# A minibinder for a Micrococcales isochorismatase family protein

The target was an isochorismatase family protein from Micrococcales.

Target sequence: MTMHLEAPAALIVVDLQSATLASPFASPADDVVDVAAALVDAFHAHESVVVFAASTGTPRGQNAYGSEPRVFLPDHRVLAPALDVRESDVIVERAALSAFAGTDLAETLHDDGVTTVVVVGVATSFGVESTVRSAYDLGFHVVVASDAVTDLRAESNTHALTAVFPAIARVASSGDIVEALGRD

Starting binder: MSEERKKELREKYSEEEIEEAIERVEIVIENLKKIGIKVQSDEQLIQLASIDAPPEAIELGLEILKER

The two are predicted to dock like this:
């Protein structure tokens, strides 16, 4: 079965930045960065939209842990160099889980005629999932690259990929996504 | 952290939770070294290690790690 990406497609890279790369993910964050970078290269080569979402911290809402809202220091907001961010790429910054929350991302993608978003990054059940759910609610076709996400707990990653994303998105390997992008 | 606070937290969290907290801090320190970011404060370590965990448990883990 050949996967199809409804064109125009955009890549959304969630929170692959210095602060999150230090976090104790269940699988090596470097592996996620490497796969994401390959997808970025493919999207650049096809002149497709690439979006980098960076977290500036957490929202003000209380949680069960009693955590104070976080504000990331400037050297913690640096996107991973391997991503090869270009001047033409879209960068959104937010103190939220979703790349869409409090940003102009939806308007930007609409203005570019984007119908499909491919989502990668960390953490699978936090910024990634929130972004996937937002994109679904907004009417985008959503694809998650299964080898370009990781979570703080392996069980959380597996749950999102097998129990959540299939109901609101398609889940595919980065290799299948690159192949599909090349047919467009 | 005071000895009284340490005792309180050791009663609140299981040995497994405390060992997880220690491990999280160790991973954060190692990852910061790999990406070339200097540790500037205990608060920095706690923030990075406590995304899905109570900060007070992570703080206890950090205190224990310092004693080892």
């Amino acid at each position: 079965m050949t996967m199809h990406l409804e064109a125009p497609a955009a890549l959304i890279v969630v929170d692959l930045q210095s602060a999150t790369l230090a976090s104790p993910f269940a699988s090596p964050a470097d592996d996620v960065v490497d796969v994401a970078a390959a997808l970025v290269d493919a999207f650049h080569a096809h002149e497709s939209v690439v979006v980098f979402a960076a977290s500036t911290g957490t929202p003000r809402g209380q949680n069960a842990y009693g955590s104070e809202p976080r504000v990331f220091l400037p050297d913690h907001r640096v996107l991973a160099p391997a991503l090869d961010v270009r001047e033409s790429d879209v960068i959104v910054e937010r103190a939220a889980l979703s790349a869409f929350a409090g940003t102009d991302l939806a308007e930007t993608l609409h203005d570019d005629g984007v119908t499909t978003v491919v989502v990668v990054g960390v953490a699978t059940s936090f910024g990634v999932e929130s972004t996937v759910r937002s994109a679904y609610d907004l009417g985008f076709h959503v694809v998650v690259a299964s080898d370009a996400v990781t979570d703080l707990r392996a069980e959380s990653n597996t749950h999102a990929l097998t129990a959540v994303f299939p109901a609101i998105a398609r889940v595919a390997s980065s290799g299948d996504i690159v192949e599909a992008l090349g047919r467009d | 952290m005071s000895e009284e606070r340490k005792k309180e937290l050791r009663e609140k969290y299981s040995e497994e939770e405390i060992e997880e907290a220690i491990e999280r801090v160790e991973i954060v320190i190692e990852n910061l070294k790999k990406i070339g970011i200097k540790v500037q404060s205990d608060e920095q370590l706690i923030q990075l290690a406590s995304i899905d965990a109570p900060p007070e448990a992570i703080e206890l883990g950090l205190e224990i790690l310092k004693e080892r």

Every structure and binding outcome here came from prediction rather than measurement.

## Helices 3 and 4

The first candidate, p.Pro55Leu in binder helix 4, was predicted to bind far worse than the starting design. Pro55 had rested against target Tyr65 and Ser67, whereas the leucine variant could not be placed reliably. Proline's compact, rigid ring may have suited that surface or shaped the start of the helix.

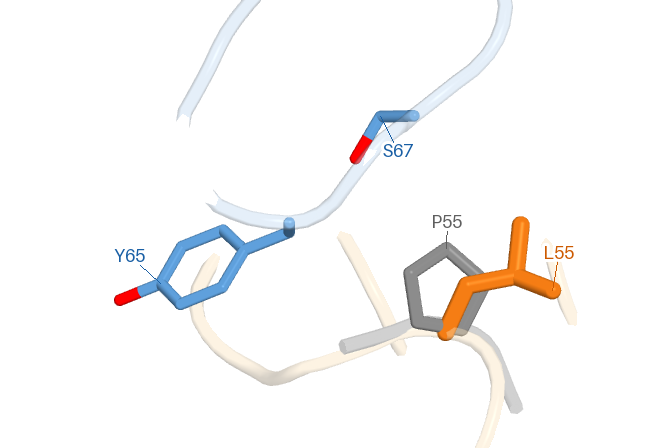
Binder p.Pro55Leu, laid onto the earlier pose, with the old side chain gray, the new one orange and target Tyr65 and Ser67 blue. Dashes in these pictures mark polar contacts in a single prediction; the text goes by what most predictions agree on, which may be fewer bonds.

In helix 3, p.Gln44Arg was computed to be unfavorable. Glutamine had formed a hydrogen bond with target His76, and arginine left the binding arrangement uncertain. A longer, positively charged side chain may have been hard to accommodate there.

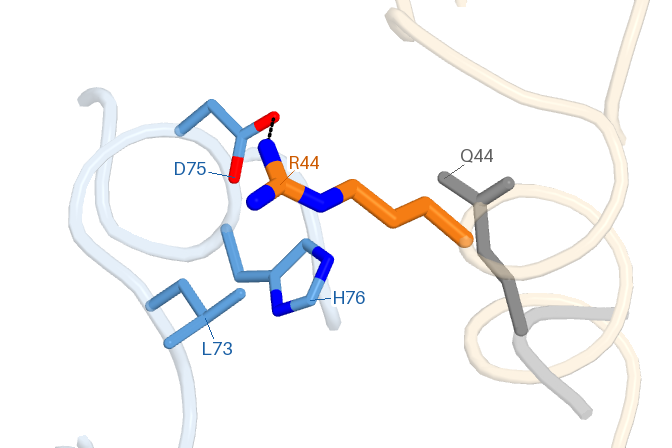
Binder p.Gln44Arg with target Leu73, Asp75 and His76.

## The face of helix 2

The replacement p.Lys34Ala was expected to hurt greatly. It removed the charged group that had made a salt bridge with target Asp30. That loss was a possible cause, but no dependable model of the complex emerged to support it.

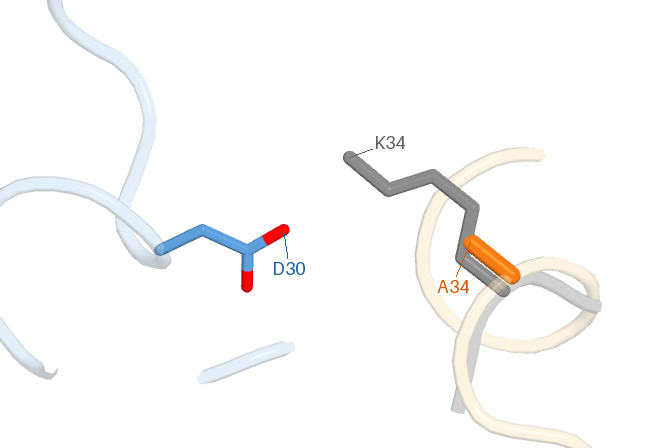
Binder p.Lys34Ala, superposed on the earlier pose, beside target Asp30.

With p.Arg24Asn, the modelled interface deteriorated sharply. Arg24 had lain against target Pro24, close to the like charge of target Arg153. Asparagine removed that potential repulsion, yet the binder's placement became uncertain, suggesting that arginine's reach outweighed any electrostatic cost.

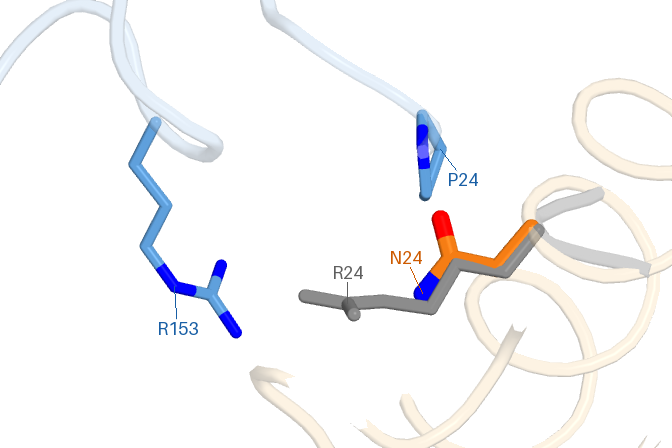
Binder p.Arg24Asn, overlaid on the earlier pose, with target Pro24 and Arg153.

Predicted binding was essentially unchanged by p.Val28Thr. Valine and the similarly shaped threonine both only grazed target Ala22 and Pro24. A hydrogen bond appeared between binder Ser50 and target Arg70 without evident benefit, and the starting design remained the current lead.

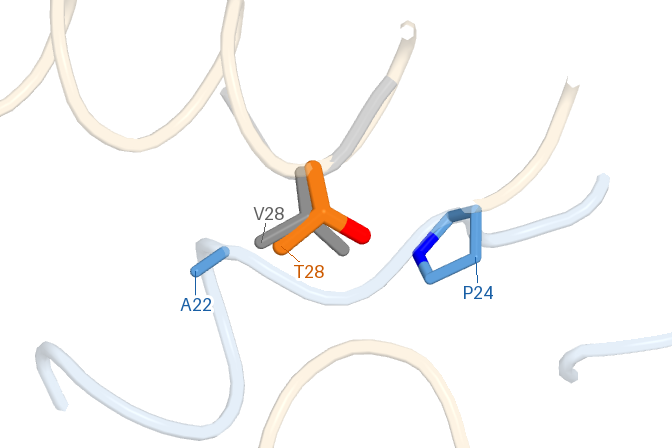
Binder p.Val28Thr near target Ala22 and Pro24.

The candidate carrying p.Leu32Val was predicted to bind better and became the current lead. Leucine had packed against target Ala22, which valine scarcely reached. However, binder Val28 now met target Pro24, and binder Ile35 met target Leu21 and Ala22. The smaller side chain apparently let its neighbours settle more closely.

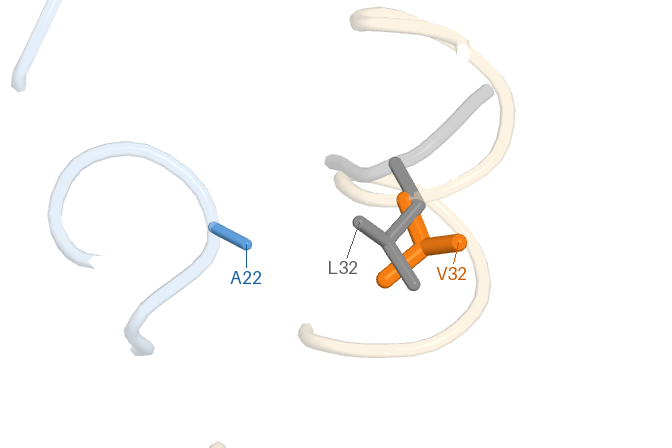
Binder p.Leu32Val opposite target Ala22.

## Around target His76, Pro24 and Leu152

On this background, p.Gln44Tyr was computed to be about neutral and was not kept. In the current lead, Gln44 merely brushed target Leu73. Tyrosine lay against target Leu73 and His76, and binder Pro55 gained contact with target Ser67, but the added packing brought no clear advantage.

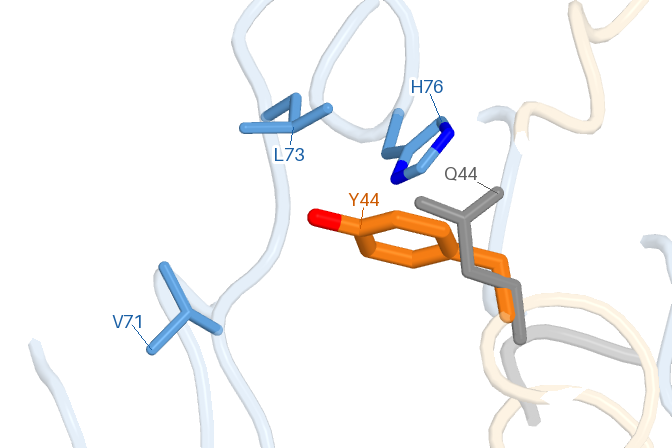
Binder p.Gln44Tyr with target Val71, Leu73 and His76.

In helix 2, p.Ile27Leu was expected neither to help nor to hurt. Both isomers packed against target Pro24, whose ring seemed to accept either branching pattern. Isoleucine stayed.

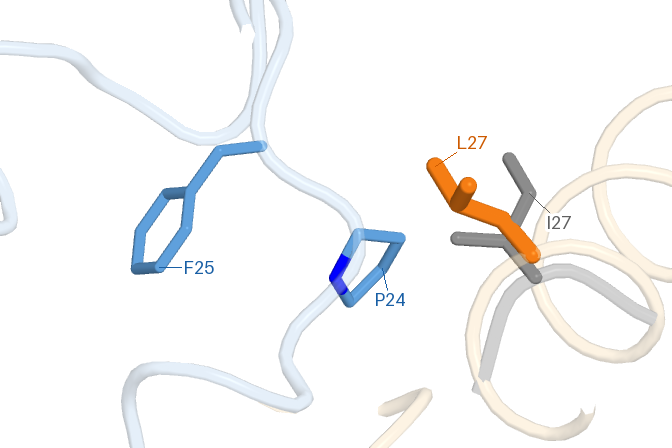
Binder p.Ile27Leu beside target Pro24 and Phe25.

The modelled interface improved with p.Ile51Gly, in the loop after helix 3, and the replacement was carried forward. Isoleucine had packed against target Phe126 and Leu152, while glycine only skimmed target Arg70 and Leu152. Binder Asp52 also came near the like charge of target Asp151. These contacts did not explain the gain; less crowding or a freer backbone might have contributed.

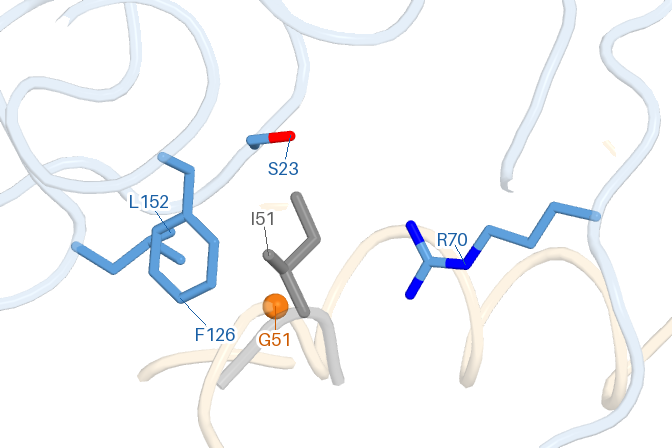
Binder p.Ile51Gly among target Ser23, Arg70, Phe126 and Leu152.

## The ends of helices 2 and 3

The p.Ile35Ala candidate was expected to be a weaker binder than the current lead. Isoleucine had reached from helix 2 to target Leu21 and Ala22, but alanine kept no consistent contact. The backbone hydrogen bond between binder Lys38 and target Asp75 also disappeared, so the larger hydrophobic group probably steadied the adjoining loop.

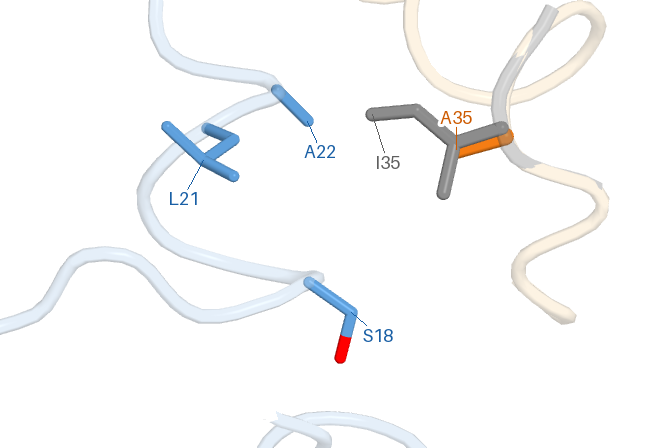
Binder p.Ile35Ala with target Ser18, Leu21 and Ala22.

Applied to the current lead, p.Lys34Ala was predicted to bind far worse, as it had been earlier, and again gave no trustworthy placement. This time Lys34 had lacked any persistent target contact, so a lost salt bridge could not readily explain both results. An effect on overall charge or on the helix itself remained possible.

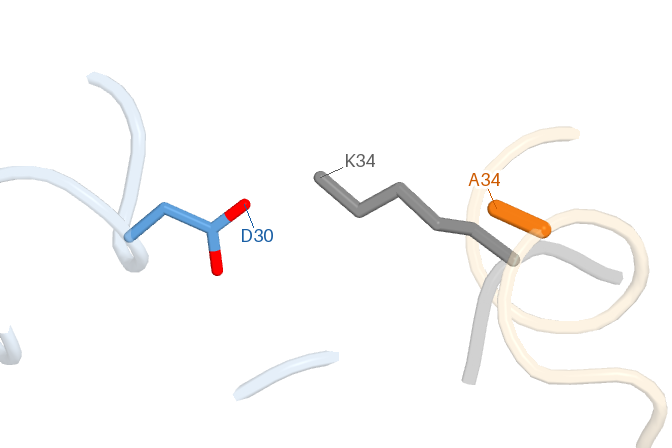
Binder p.Lys34Ala, laid onto the current lead's pose, near target Asp30.

In helix 3, p.Ala49Leu was computed to be strongly unfavorable. Alanine had lightly touched target Pro24, and leucine made no lasting contact despite its size. Binder Ile35 gained contact with target Ser18, while binder Asp52 drew away from target Phe126 and Asp151. The extra bulk may have shifted how the binder sat.

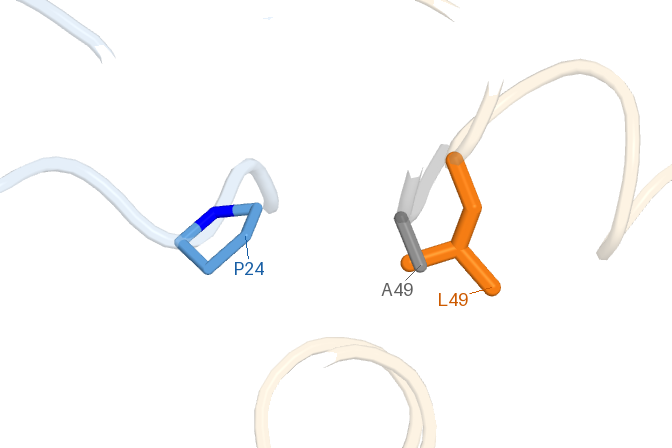
Binder p.Ala49Leu near target Pro24.

## The binder's loops

The replacement p.Ile37Lys, in the loop after helix 2, was expected to hurt. Isoleucine had nestled against target Ser18 and His76, whereas lysine only grazed target Asp75. Binder Ile35 lost its packing with target Ala22, and binder Lys38 lost its backbone hydrogen bonds to target Asp75 and His76. A charge near an acidic residue seemed a poor substitute for a hydrophobic fit.

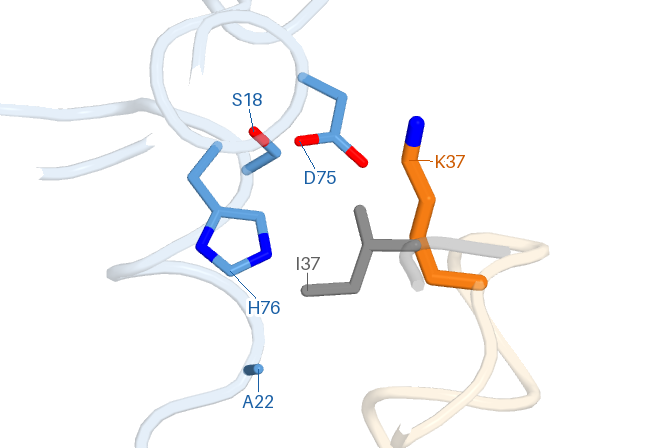
Binder p.Ile37Lys with target Ser18, Ala22, Asp75 and His76.

Just before helix 4, p.Pro54Asp left predicted binding about the same and was not adopted. Aspartate rested against target Tyr65 as proline had, although the backbone hydrogen bond between binder Asp52 and that tyrosine was lost. Neither this proline ring nor that bond appeared essential.

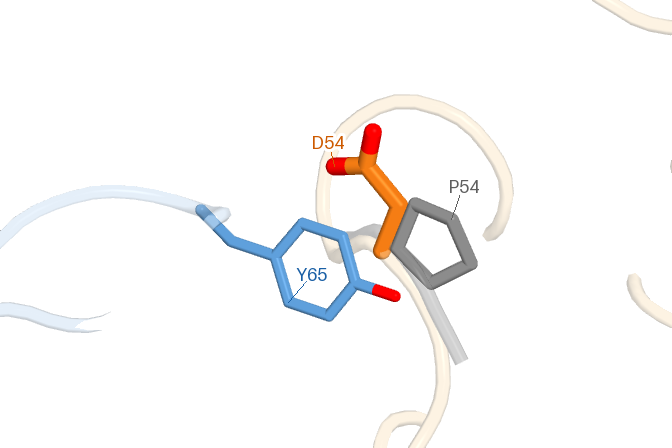
Binder p.Pro54Asp beside target Tyr65.

With p.Lys38Gly, in the loop between helices 2 and 3, the modelled interface deteriorated severely. Lys38 had made backbone hydrogen bonds to target Asp75 and His76, and the variant had no well-defined binding position. Glycine retains the backbone groups for such bonds, so added flexibility or the missing charge may have been responsible.

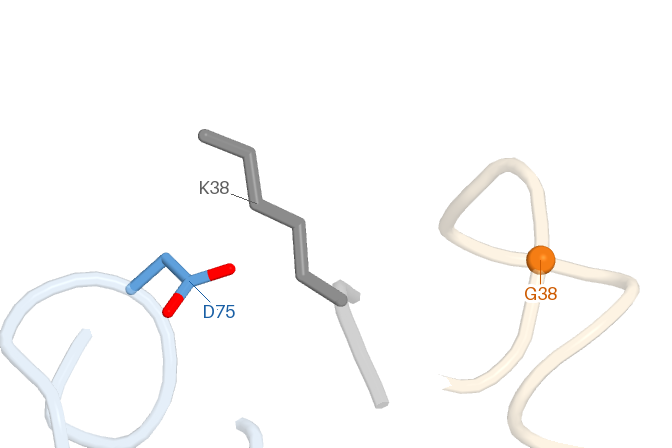
Binder p.Lys38Gly, superposed on the earlier pose, with target Asp75.

## Around target Phe72 and Arg153

The p.Gln44Phe candidate was expected to be a stronger binder and became the current lead. Where glutamine had scarcely met target Leu73, phenylalanine packed against target Phe72 and His76. Binder Ile35 also gained contact with target Ser18, and binder Gln47 formed a hydrogen bond to the backbone of target Glu68. Ring packing with target Phe72 may have distinguished phenylalanine from tyrosine, although tyrosine had been tried before p.Ile51Gly was present.

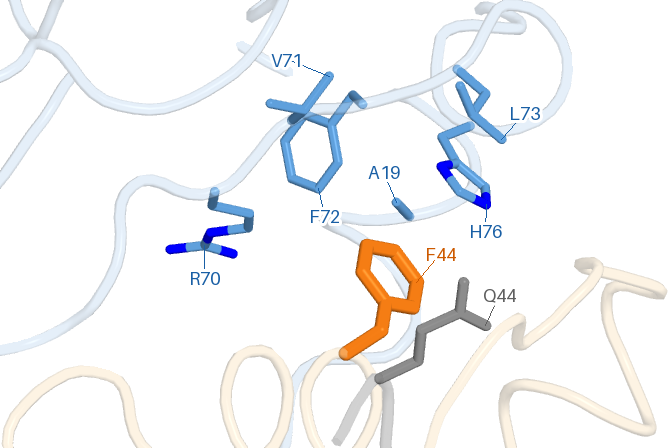
Binder p.Gln44Phe among target Ala19, Arg70, Val71, Phe72, Leu73 and His76.

In helix 2, p.Arg24Lys was computed to be unfavorable. Lysine kept the packing against target Pro24 and no longer placed a charge near target Arg153. Binder Leu48 gained a backbone hydrogen bond to target Ser23, but binder Asp52 parted from target Leu152 and Asp151. Together with the asparagine result, this suggested that arginine's length and flat tip mattered more than charge alone.

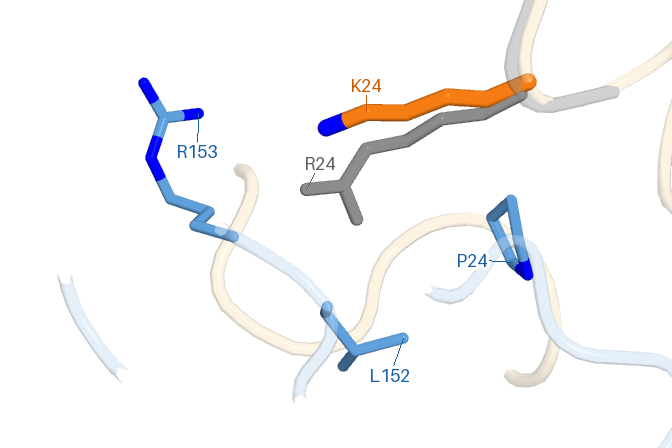
Binder p.Arg24Lys with target Pro24, Leu152 and Arg153.

The helix 3 replacement p.Gln47Phe made little difference to predicted binding and was not retained. Glutamine had packed against target Arg70 and bonded to the backbone of target Glu68. Phenylalanine spread across target Thr58, Arg70 and Phe72, while binder Asp52 lost its backbone hydrogen bond to target Tyr65. Broader packing may have roughly offset the lost polar contacts.

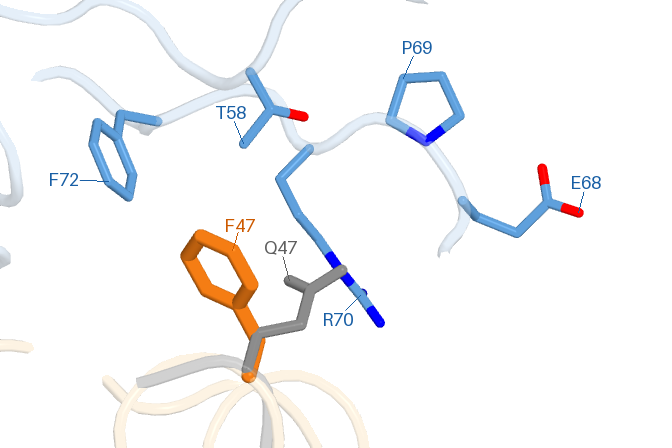
Binder p.Gln47Phe with target Thr58, Glu68, Pro69, Arg70 and Phe72.

## The whole interface

The best design was p.Leu32Val+p.Gln44Phe+p.Ile51Gly. It was predicted to bind far better than the starting design, with a confidently modelled interface.

Final binder: MSEERKKELREKYSEEEIEEAIERVEIVIENVKKIGIKVQSDEFLIQLASGDAPPEAIELGLEILKER

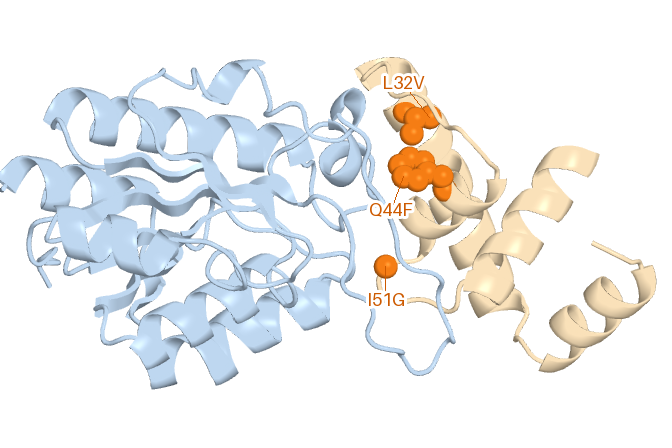
The final complex, with the target pale blue, the binder pale orange and side chains that differ from the start as orange spheres.

The predictions favored hydrophobic side chains matched to the available space. These were isoleucine at binder position 35 against target Ser18, Leu21 and Ala22, isoleucine at 37 against target Ser18 and His76, and phenylalanine at 44 against target Phe72 and His76. Smaller residues were preferred elsewhere in the binder: Val32, Ala49 and Gly51.

They also favored keeping binder Arg24 on target Pro24, binder Pro55 on target Tyr65, and lysines at 34 and 38. In the final model, Lys34 paired with target Asp30, and Lys38 made backbone bonds to target Asp75 and His76. Binder Glu20 and Asp52 formed salt bridges with target Arg153, and binder Asn31 bonded to the backbone of target Ala22, but these positions were never varied. Binder positions 27, 28, 47 and 54 tolerated the alternatives tried.

The changes that the predictions argued against in the binder were arginine at 44, lysine at 37, leucine at 49 or 55, and shorter side chains at 24, 34, 35 or 38.